Student: A glutamate on one of the target's helices, met by both the backbone and the hydroxyl of an antibody serine, stands out in this site. The target is a HicB family antitoxin from Thermoactinomycetaceae, and the binder is an antibody Fv.

Target sequence: MMKNHYVYPVVFEQAKNNVSFYFPDFPGFVGTHETVAKGISAARDLLEEAILQYEAASKPLPSPSDPKSIKLYDPTDRIVFIDVWMPPDEKNNNE

Starting Fv: VH: QVQLVESGGGVVQPGRSLRLSCAASGFTFRYYQMHWVRQAPGKGLEWVAVILSRGSSTYYTDSVKGRFTISRDNSKNTLYLQMNTLRAEDTAVYYCARAEFDLDDHAHFYMDVWGKGTTVTVSS VL: DIQMTQSPSSLSASVGDRVTITCRASQSIGYDLNWYQQKPGKAPKLLIYAADKLQSGVPSRFSGSGSGTDFTLTISSLQPEDFATYYCQQARFFTGTFGGGTKVEIK

The two are predicted to dock like this:
Amino acid sequence: MMKNHYVYPVVFEQAKNNVSFYFPDFPGFVGTHETVAKGISAARDLLEEAILQYEAASKPLPSPSDPKSIKLYDPTDRIVFIDVWMPPDEKNNNE
Amino acid sequence: QVQLVESGGGVVQPGRSLRLSCAASGFTFRYYQMHWVRQAPGKGLEWVAVILSRGSSTYYTDSVKGRFTISRDNSKNTLYLQMNTLRAEDTAVYYCARAEFDLDDHAHFYMDVWGKGTTVTVSS
Amino acid sequence: DIQMTQSPSSLSASVGDRVTITCRASQSIGYDLNWYQQKPGKAPKLLIYAADKLQSGVPSRFSGSGSGTDFTLTISSLQPEDFATYYCQQARFFTGTFGGGTKVEIK
């Protein structure tokens, strides 16, 4: 069985003029954008990057965190689930 | 041996276009974020653009947004910078740089391999 | 955009001196700061990543510290080969903004 579909939670933190996001399961993969909508698109691209970097390093992917176990520090923080489709890594994907 | 070789620099008039290439060898190109960094004569380093490993997202410094396009062809191990509507202030040595990730504690990128640069001169 | 302010812009020091270079980010970048050395006519070379991690092959007289907005590069005993320009770089939020550089001249 081959898995090409991944789903992970991302936490969005609202600031005055922008949003920031981070992945509880991928420490250090963070971003900031003007809006939540742009942030969701960027988070999907960054999740693809994170999965690729773990595969490149031969590191096992962490299991996605249970939303109930994610500690939020501000009432305006939001958890969003991001899905990505990743082709198998045995060759380049022409797009 | 890991290597990056830039090409495509030259002397052009303002308003014209140039396309820079960066040929990568000695490593698995598709695993790495790639950057362009420039340095005007006598000035410091200026980050220009980044493209993620799969080519999915790009980011630019404000002074080049709408004029420059970073792209990559992972099947040819090549990074590109299309520079349109060139201005005198775009005159610089242009470096391509490979970003490596440290995943030990939290992910952190750094530019561990640089090319020797290619010179772009924009003047009449 | 994150602005990186580096100081001093230049300094002169003698071989054996302790040299300190500072870098300030316009907003918190956690530990996502790199230091590079550049000699005239050459591409930059990585010294320190993630604020305080020494790159392989870099002499132990180089060290980095700081977090949040304030960061420091220290050369504990300046050597003749350390005559160069030093740049900080933020490595948060997909971008890689550089500081203005610090030129270190041997007195």

Tutor: That glutamate is Glu49, with acidic Asp45 and Glu48 on the same helix. Numbering runs sequentially along each chain. All structures and outcomes here are computed, and none comes from an experiment.

Student: Heavy Ser53 hydrogen-bonds to target Glu49 and Gln53, and heavy Tyr59 rests on target His33. Should heavy S53K+Y59N be considered a gain-of-binding variant?

Tutor: No, it is predicted to lose binding. The antibody adopts a different pose, with Lys53 against target Ala15, Asn18 and Ser20, and Asn59 making no lasting contact. Either replacement could have unsettled the original arrangement.

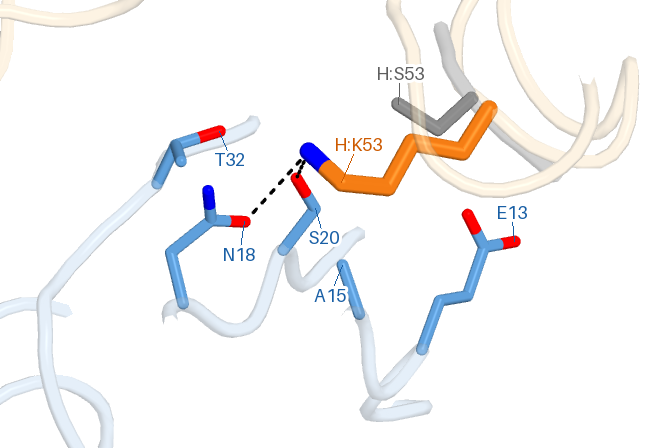
Heavy S53K near target Ala15, Asn18 and Ser20, with the old binder laid onto the new pose, the old side chain gray, the new one orange and target residues blue. Here and below, any dashes link polar atoms that lie close in one sampled model; the discussion ignores those that don't recur across predictions.

Student: Heavy Gln33 grazes target Glu49, heavy Leu103 packs against target Phe29, Gln53, Tyr54 and Lys59, and light Arg92 brushes target Val30. Does heavy Q33Y+L103F with light R92Y leave predicted affinity intact?

Tutor: No, it drops sharply, and no reliable pose emerges. The added rings may crowd the interface, but their effects can't be separated.

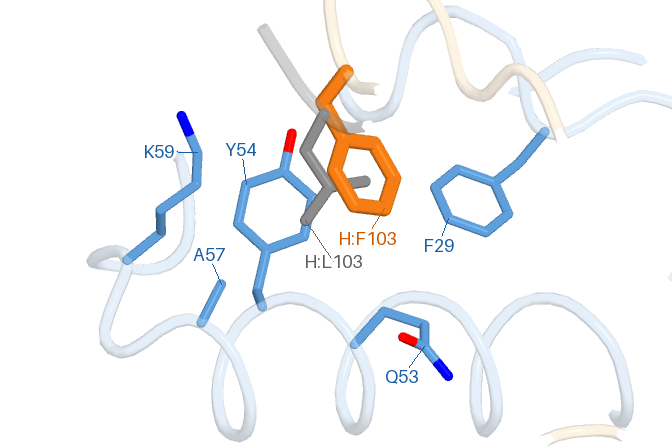
Heavy L103F laid onto the earlier pose, near target Phe29, Gln53 and Tyr54.

Student: Heavy Tyr31 lies against target Leu52 and Ala56, its backbone bonded to target Gln53. Light Phe94 touches target Leu46, and heavy Leu103 sits by target Phe29. Does heavy Y31N+L103D with light F94L hurt binding?

Tutor: Yes, predicted binding suffers badly, and the antibody can't be placed with confidence. Every replacement removes nonpolar surface, and Asp103 would bring a charge against aromatic rings, so there are several plausible causes.

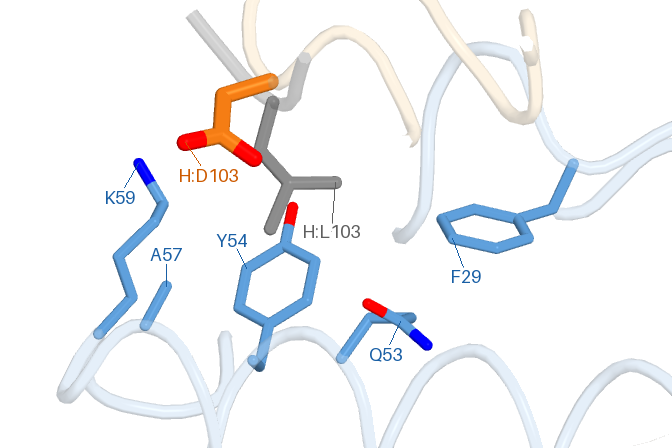
Heavy L103D laid onto the earlier pose, near target Phe29, Tyr54 and Lys59.

Student: How's binding affected by heavy S53V alone, at the serine bonded to target Glu49 and Gln53?

Tutor: Very negatively, in the prediction, with no trustworthy pose. Valine has no hydroxyl and adds a branch beside the backbone. This position probably needs a small hydrogen-bond donor, and here the loss belongs to a single replacement.

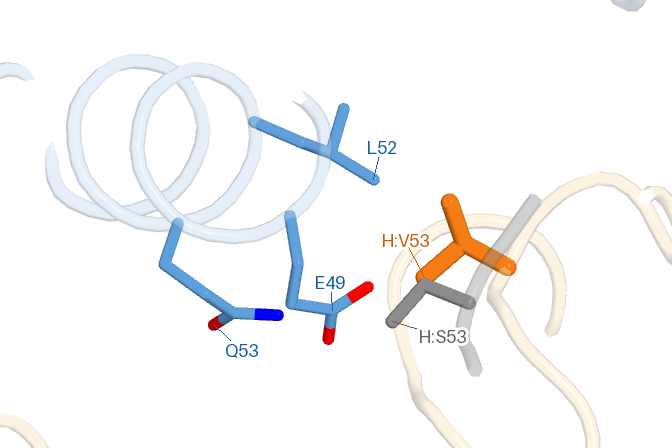
Heavy S53V laid onto the earlier pose, near target Glu49, Leu52 and Gln53.

Student: Heavy Arg54 forms a salt bridge with target Glu48 and touches target Pro87. Is heavy R54L a gain-of-binding variant?

Tutor: Yes, it is predicted to gain binding and becomes the current lead. Leu54 packs against target Glu48 and Leu52, while heavy Ser56 picks up a hydrogen bond to Glu48. Exposed salt bridges often contribute little because water competes for both charges. Covering nonpolar surface is likely worth more here, especially as the glutamate still has a partner.

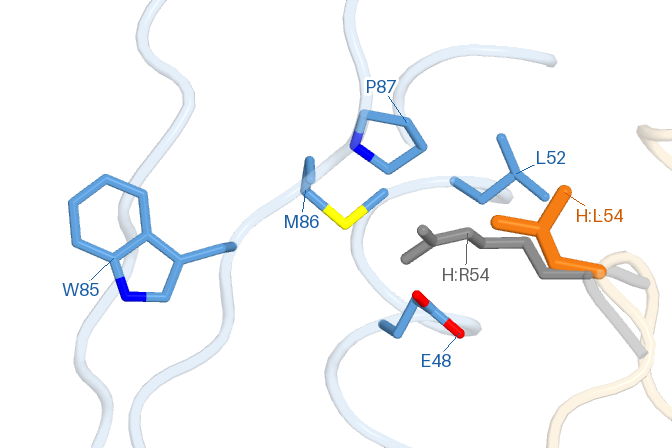
Heavy R54L among target Glu48, Leu52 and Pro87.

Student: In that lead, heavy Ser53 holds target Glu49 and Gln53, heavy Ser56 meets target Asp45 and Glu48, and heavy Phe101 lies on target Phe29 and Gln53. Does heavy S53H+S56F+F101L preserve affinity?

Tutor: No, predicted affinity falls steeply, and the pose is uncertain. Rings in place of both serines may not fit so close to the helix, though the smaller side chain at heavy 101 could also matter.

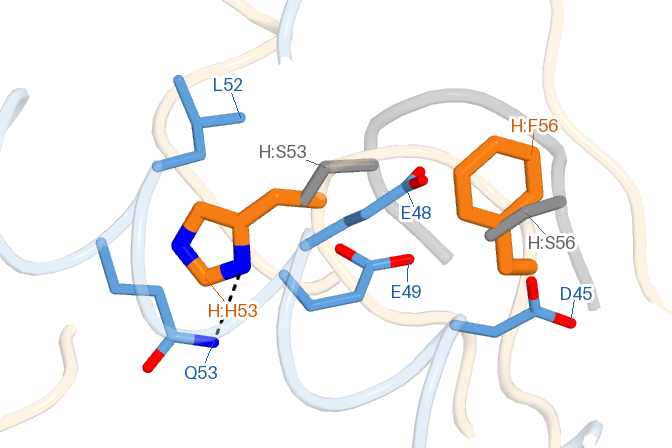
Heavy S53H+S56F with target Asp45, Glu48, Glu49 and Gln53.

Student: Heavy Gln33 now hydrogen-bonds to target Glu49, and heavy Leu103 still nestles against target Phe29 and Tyr54. Does heavy Q33E+L103Y hurt binding?

Tutor: Yes, it is expected to hurt a great deal, and no dependable pose is found. Glu33 would face another carboxylate, and Tyr103 may be too large. Either could account for it.

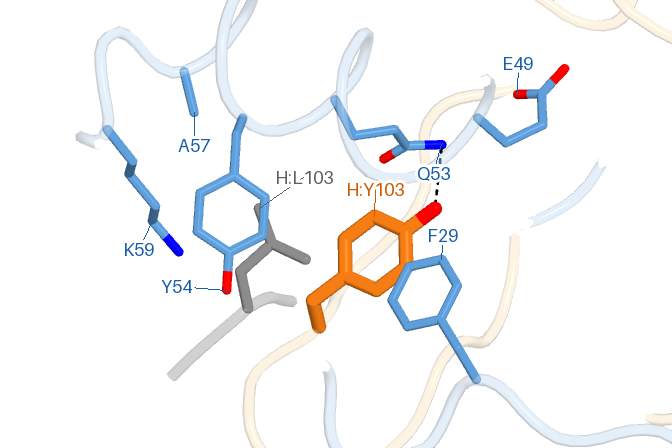
Heavy L103Y near target Phe29, Gln53, Tyr54 and Lys59.

Student: How's binding affected by heavy Q33M+M111L? Gln33 has that bond to target Glu49, while Met111 has no stable target contact.

Tutor: Positively, by prediction, and this becomes the current lead. Met33 packs against Glu49 without the hydrogen bond, heavy Leu54 now reaches target Pro87, and Leu111 stays off the target. A flexible, uncharged chain may suit the glutamate's carbon stem, but Leu111 could be helping from within the antibody.

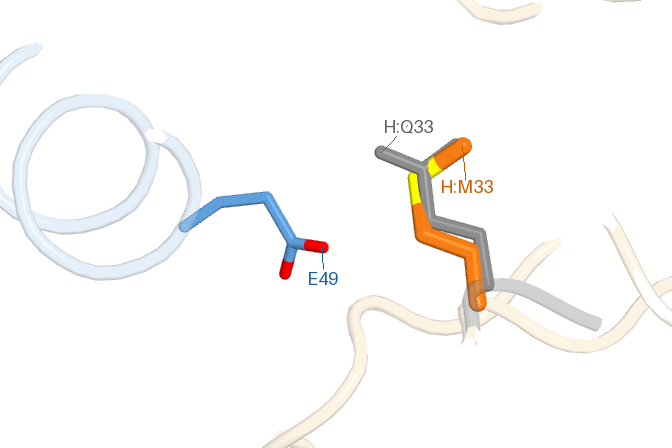
Heavy Q33M beside target Glu49.

Student: Heavy Tyr31 now bonds to target Glu55 as well as meeting target Leu52, Gln53 and Ala56. Heavy Ser53 holds target Glu49 and Gln53, and heavy Asp104 just reaches target Lys59. Would heavy Y31K+S53A+D104S count as a gain of binding?

Tutor: No, it shows a large predicted loss. Lys31 and Ala53 keep only their backbone hydrogen bonds, heavy Met33 comes away from Glu49, and Ser104 still only grazes Lys59. The missing ring and hydroxyl are the likely causes. Alanine fits easily, which hints that smallness alone isn't enough at heavy 53.

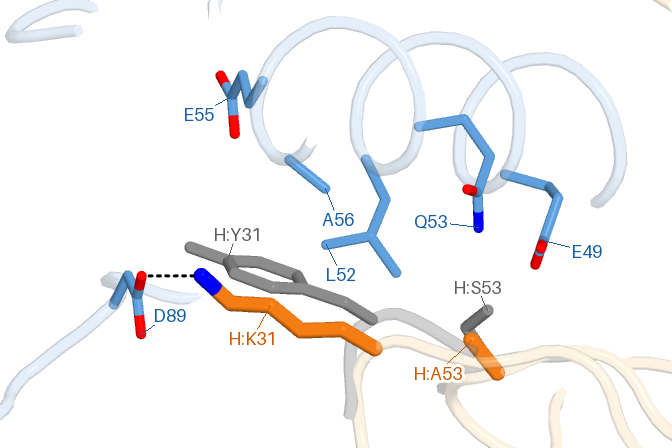
Heavy Y31K+S53A with target Glu49, Leu52, Gln53, Glu55 and Ala56.

Student: Light Gly96 makes no persistent contact with the target. Does light G96A leave affinity intact?

Tutor: Yes, predicted affinity is about the same. Alanine doesn't engage the target either, and the loop apparently accepts the methyl group. The lead keeps glycine.

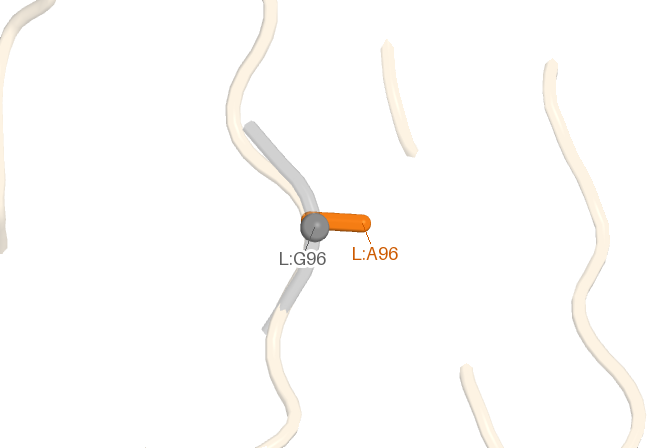
Light G96A, with no target residue close enough to draw.

Student: Heavy His106 rests on target Pro27 and Gly28. Does heavy H106R hurt binding?

Tutor: No, modelled binding is essentially unchanged, so histidine stays. Arginine covers the same loop residues. They offer no charged side chain to pair with, which may be why it adds nothing.

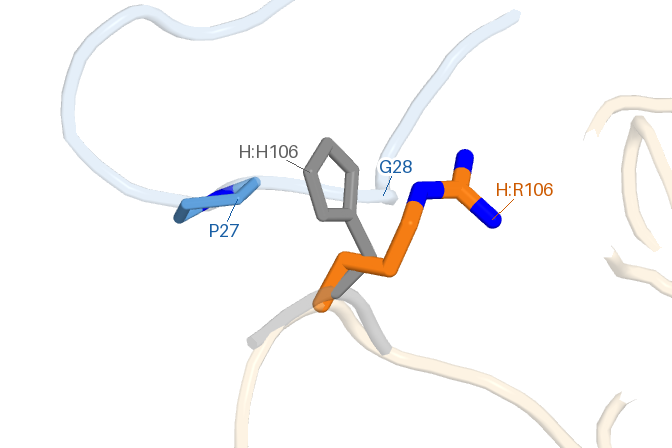
Heavy H106R beside target Pro27 and Gly28.

Student: How's binding affected by heavy S53V+H106Y, with the serine bonded to target Glu49 and Gln53 and the histidine on that same loop?

Tutor: Negatively, and the predicted loss is large. Tyr106 keeps the loop contacts, but Val53 merely packs against target Glu49 and Leu52. Heavy Tyr31 loses its hold on target Leu52 and Gln53, and heavy Arg30 loses its salt bridge to target Asp89. New contacts from heavy Tyr59 and light Phe93 and Phe94 don't compensate. Given its earlier effect alone, valine is the probable cause.

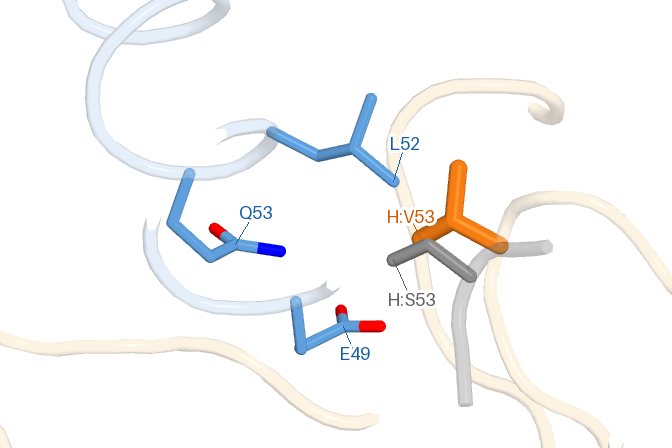
Heavy S53V with target Glu49, Leu52 and Gln53.

Student: Heavy Thr28 has no regular partner on the target. Should heavy T28S be considered a gain-of-binding variant?

Tutor: No, it is predicted to be neutral and isn't carried forward. Serine finds no partner either, so the lost methyl group seems unimportant.

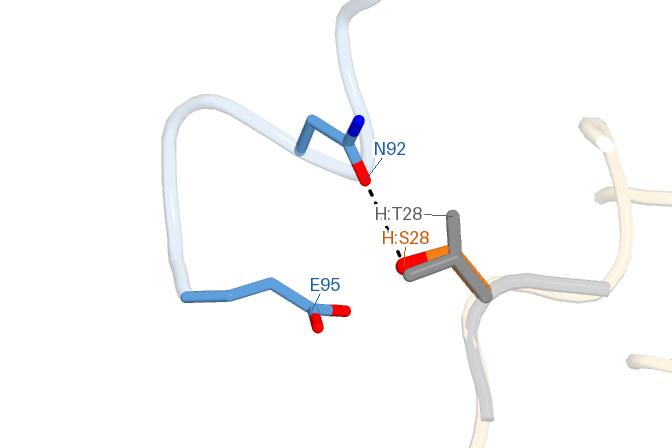
Heavy T28S near target Asn92 and Glu95.

Student: Heavy Leu52 packs against target Asp45 and Glu49, heavy Ser57 hydrogen-bonds to Asp45, and light Phe94 now touches target Phe29 and Leu46. Does heavy L52F+S57R with light F94S leave affinity intact?

Tutor: Predicted affinity actually increases, making this the current lead. Phe52 keeps the leucine's contacts and extends to Leu46, which light Ser94 only brushes. Arg57 forms a salt bridge with Asp45, bonds to target Ser41 and lies along target Ala42. Heavy Tyr59 gains a hydrogen bond to target His33, while heavy Ser53 gives up its bond to target Gln53. The heavy ring may take over from the light one, and arginine suits the acidic helix, but no replacement can be credited alone.

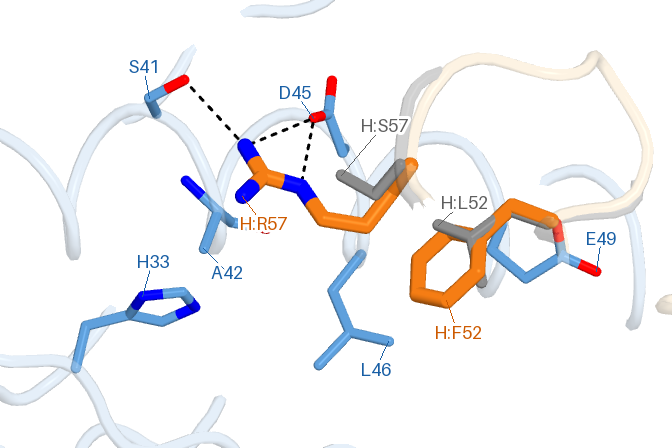
Heavy S57R+L52F with target Ser41, Ala42, Asp45, Leu46 and Glu49.

Student: Heavy Tyr31 covers target Leu52 and Ala56, heavy Phe52 spans target Asp45, Leu46 and Glu49, and heavy Leu103 remains by target Phe29 and Tyr54. Does heavy Y31V+F52R+L103W hurt binding?

Tutor: Yes, severely according to the prediction, and no convincing pose remains. Losing the rings at heavy 31 and 52 may cost packing, and tryptophan may overfill the leucine's space. The blame can't be divided.

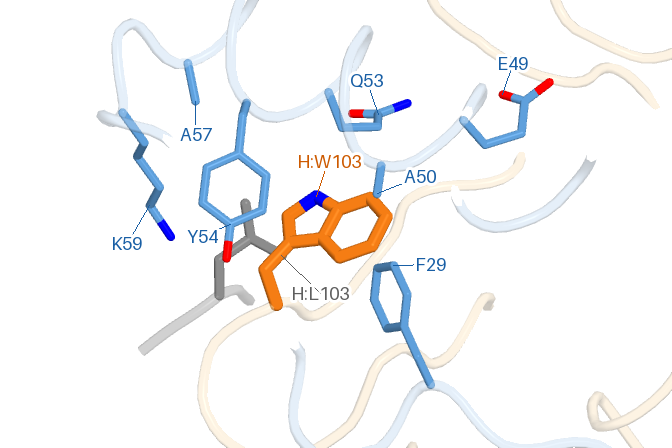
Heavy L103W near target Phe29, Gln53, Tyr54 and Lys59.

Student: Which design comes out best overall?

Tutor: The one carrying heavy Q33M+L52F+R54L+S57R+M111L and light F94S. It is predicted to bind far better than the start, with a confidently modelled interface.

Final Fv: VH: QVQLVESGGGVVQPGRSLRLSCAASGFTFRYYMMHWVRQAPGKGLEWVAVIFSLGSRTYYTDSVKGRFTISRDNSKNTLYLQMNTLRAEDTAVYYCARAEFDLDDHAHFYLDVWGKGTTVTVSS VL: DIQMTQSPSSLSASVGDRVTITCRASQSIGYDLNWYQQKPGKAPKLLIYAADKLQSGVPSRFSGSGSGTDFTLTISSLQPEDFATYYCQQARFSTGTFGGGTKVEIK

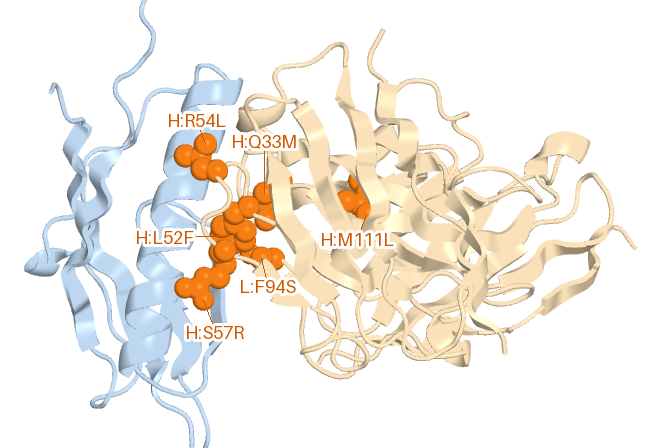
The final complex, with the target pale blue, the binder pale orange and side chains that differ from the start as orange spheres.

Student: So what does this target want from a binder?

Tutor: The predictions favor a close fit along the acidic helix, with serine at heavy 53 bonding to target Glu49. Around it they favor nonpolar packing, from leucine at heavy 54 and, on evidence from combined replacements, methionine at heavy 33 and phenylalanine at heavy 52. Heavy Ser56 and Arg57 supply polar partners for target Glu48 and Asp45.

They also favor keeping heavy Tyr31 over target Leu52 and Ala56, and heavy Phe101 and Leu103 against target Phe29, although those positions only change in combinations. The backbone of heavy Ala107 bonds to target Pro27, and light Phe93 covers the strand from target Val30 to Thr32. Heavy 28, heavy 106 and light 96 each tolerate a replacement with no predicted gain.

The clearest thing to avoid is losing the serine at heavy 53. More tentatively, the predictions disfavor rings or an acid at heavy 103, and an acid facing target Glu49.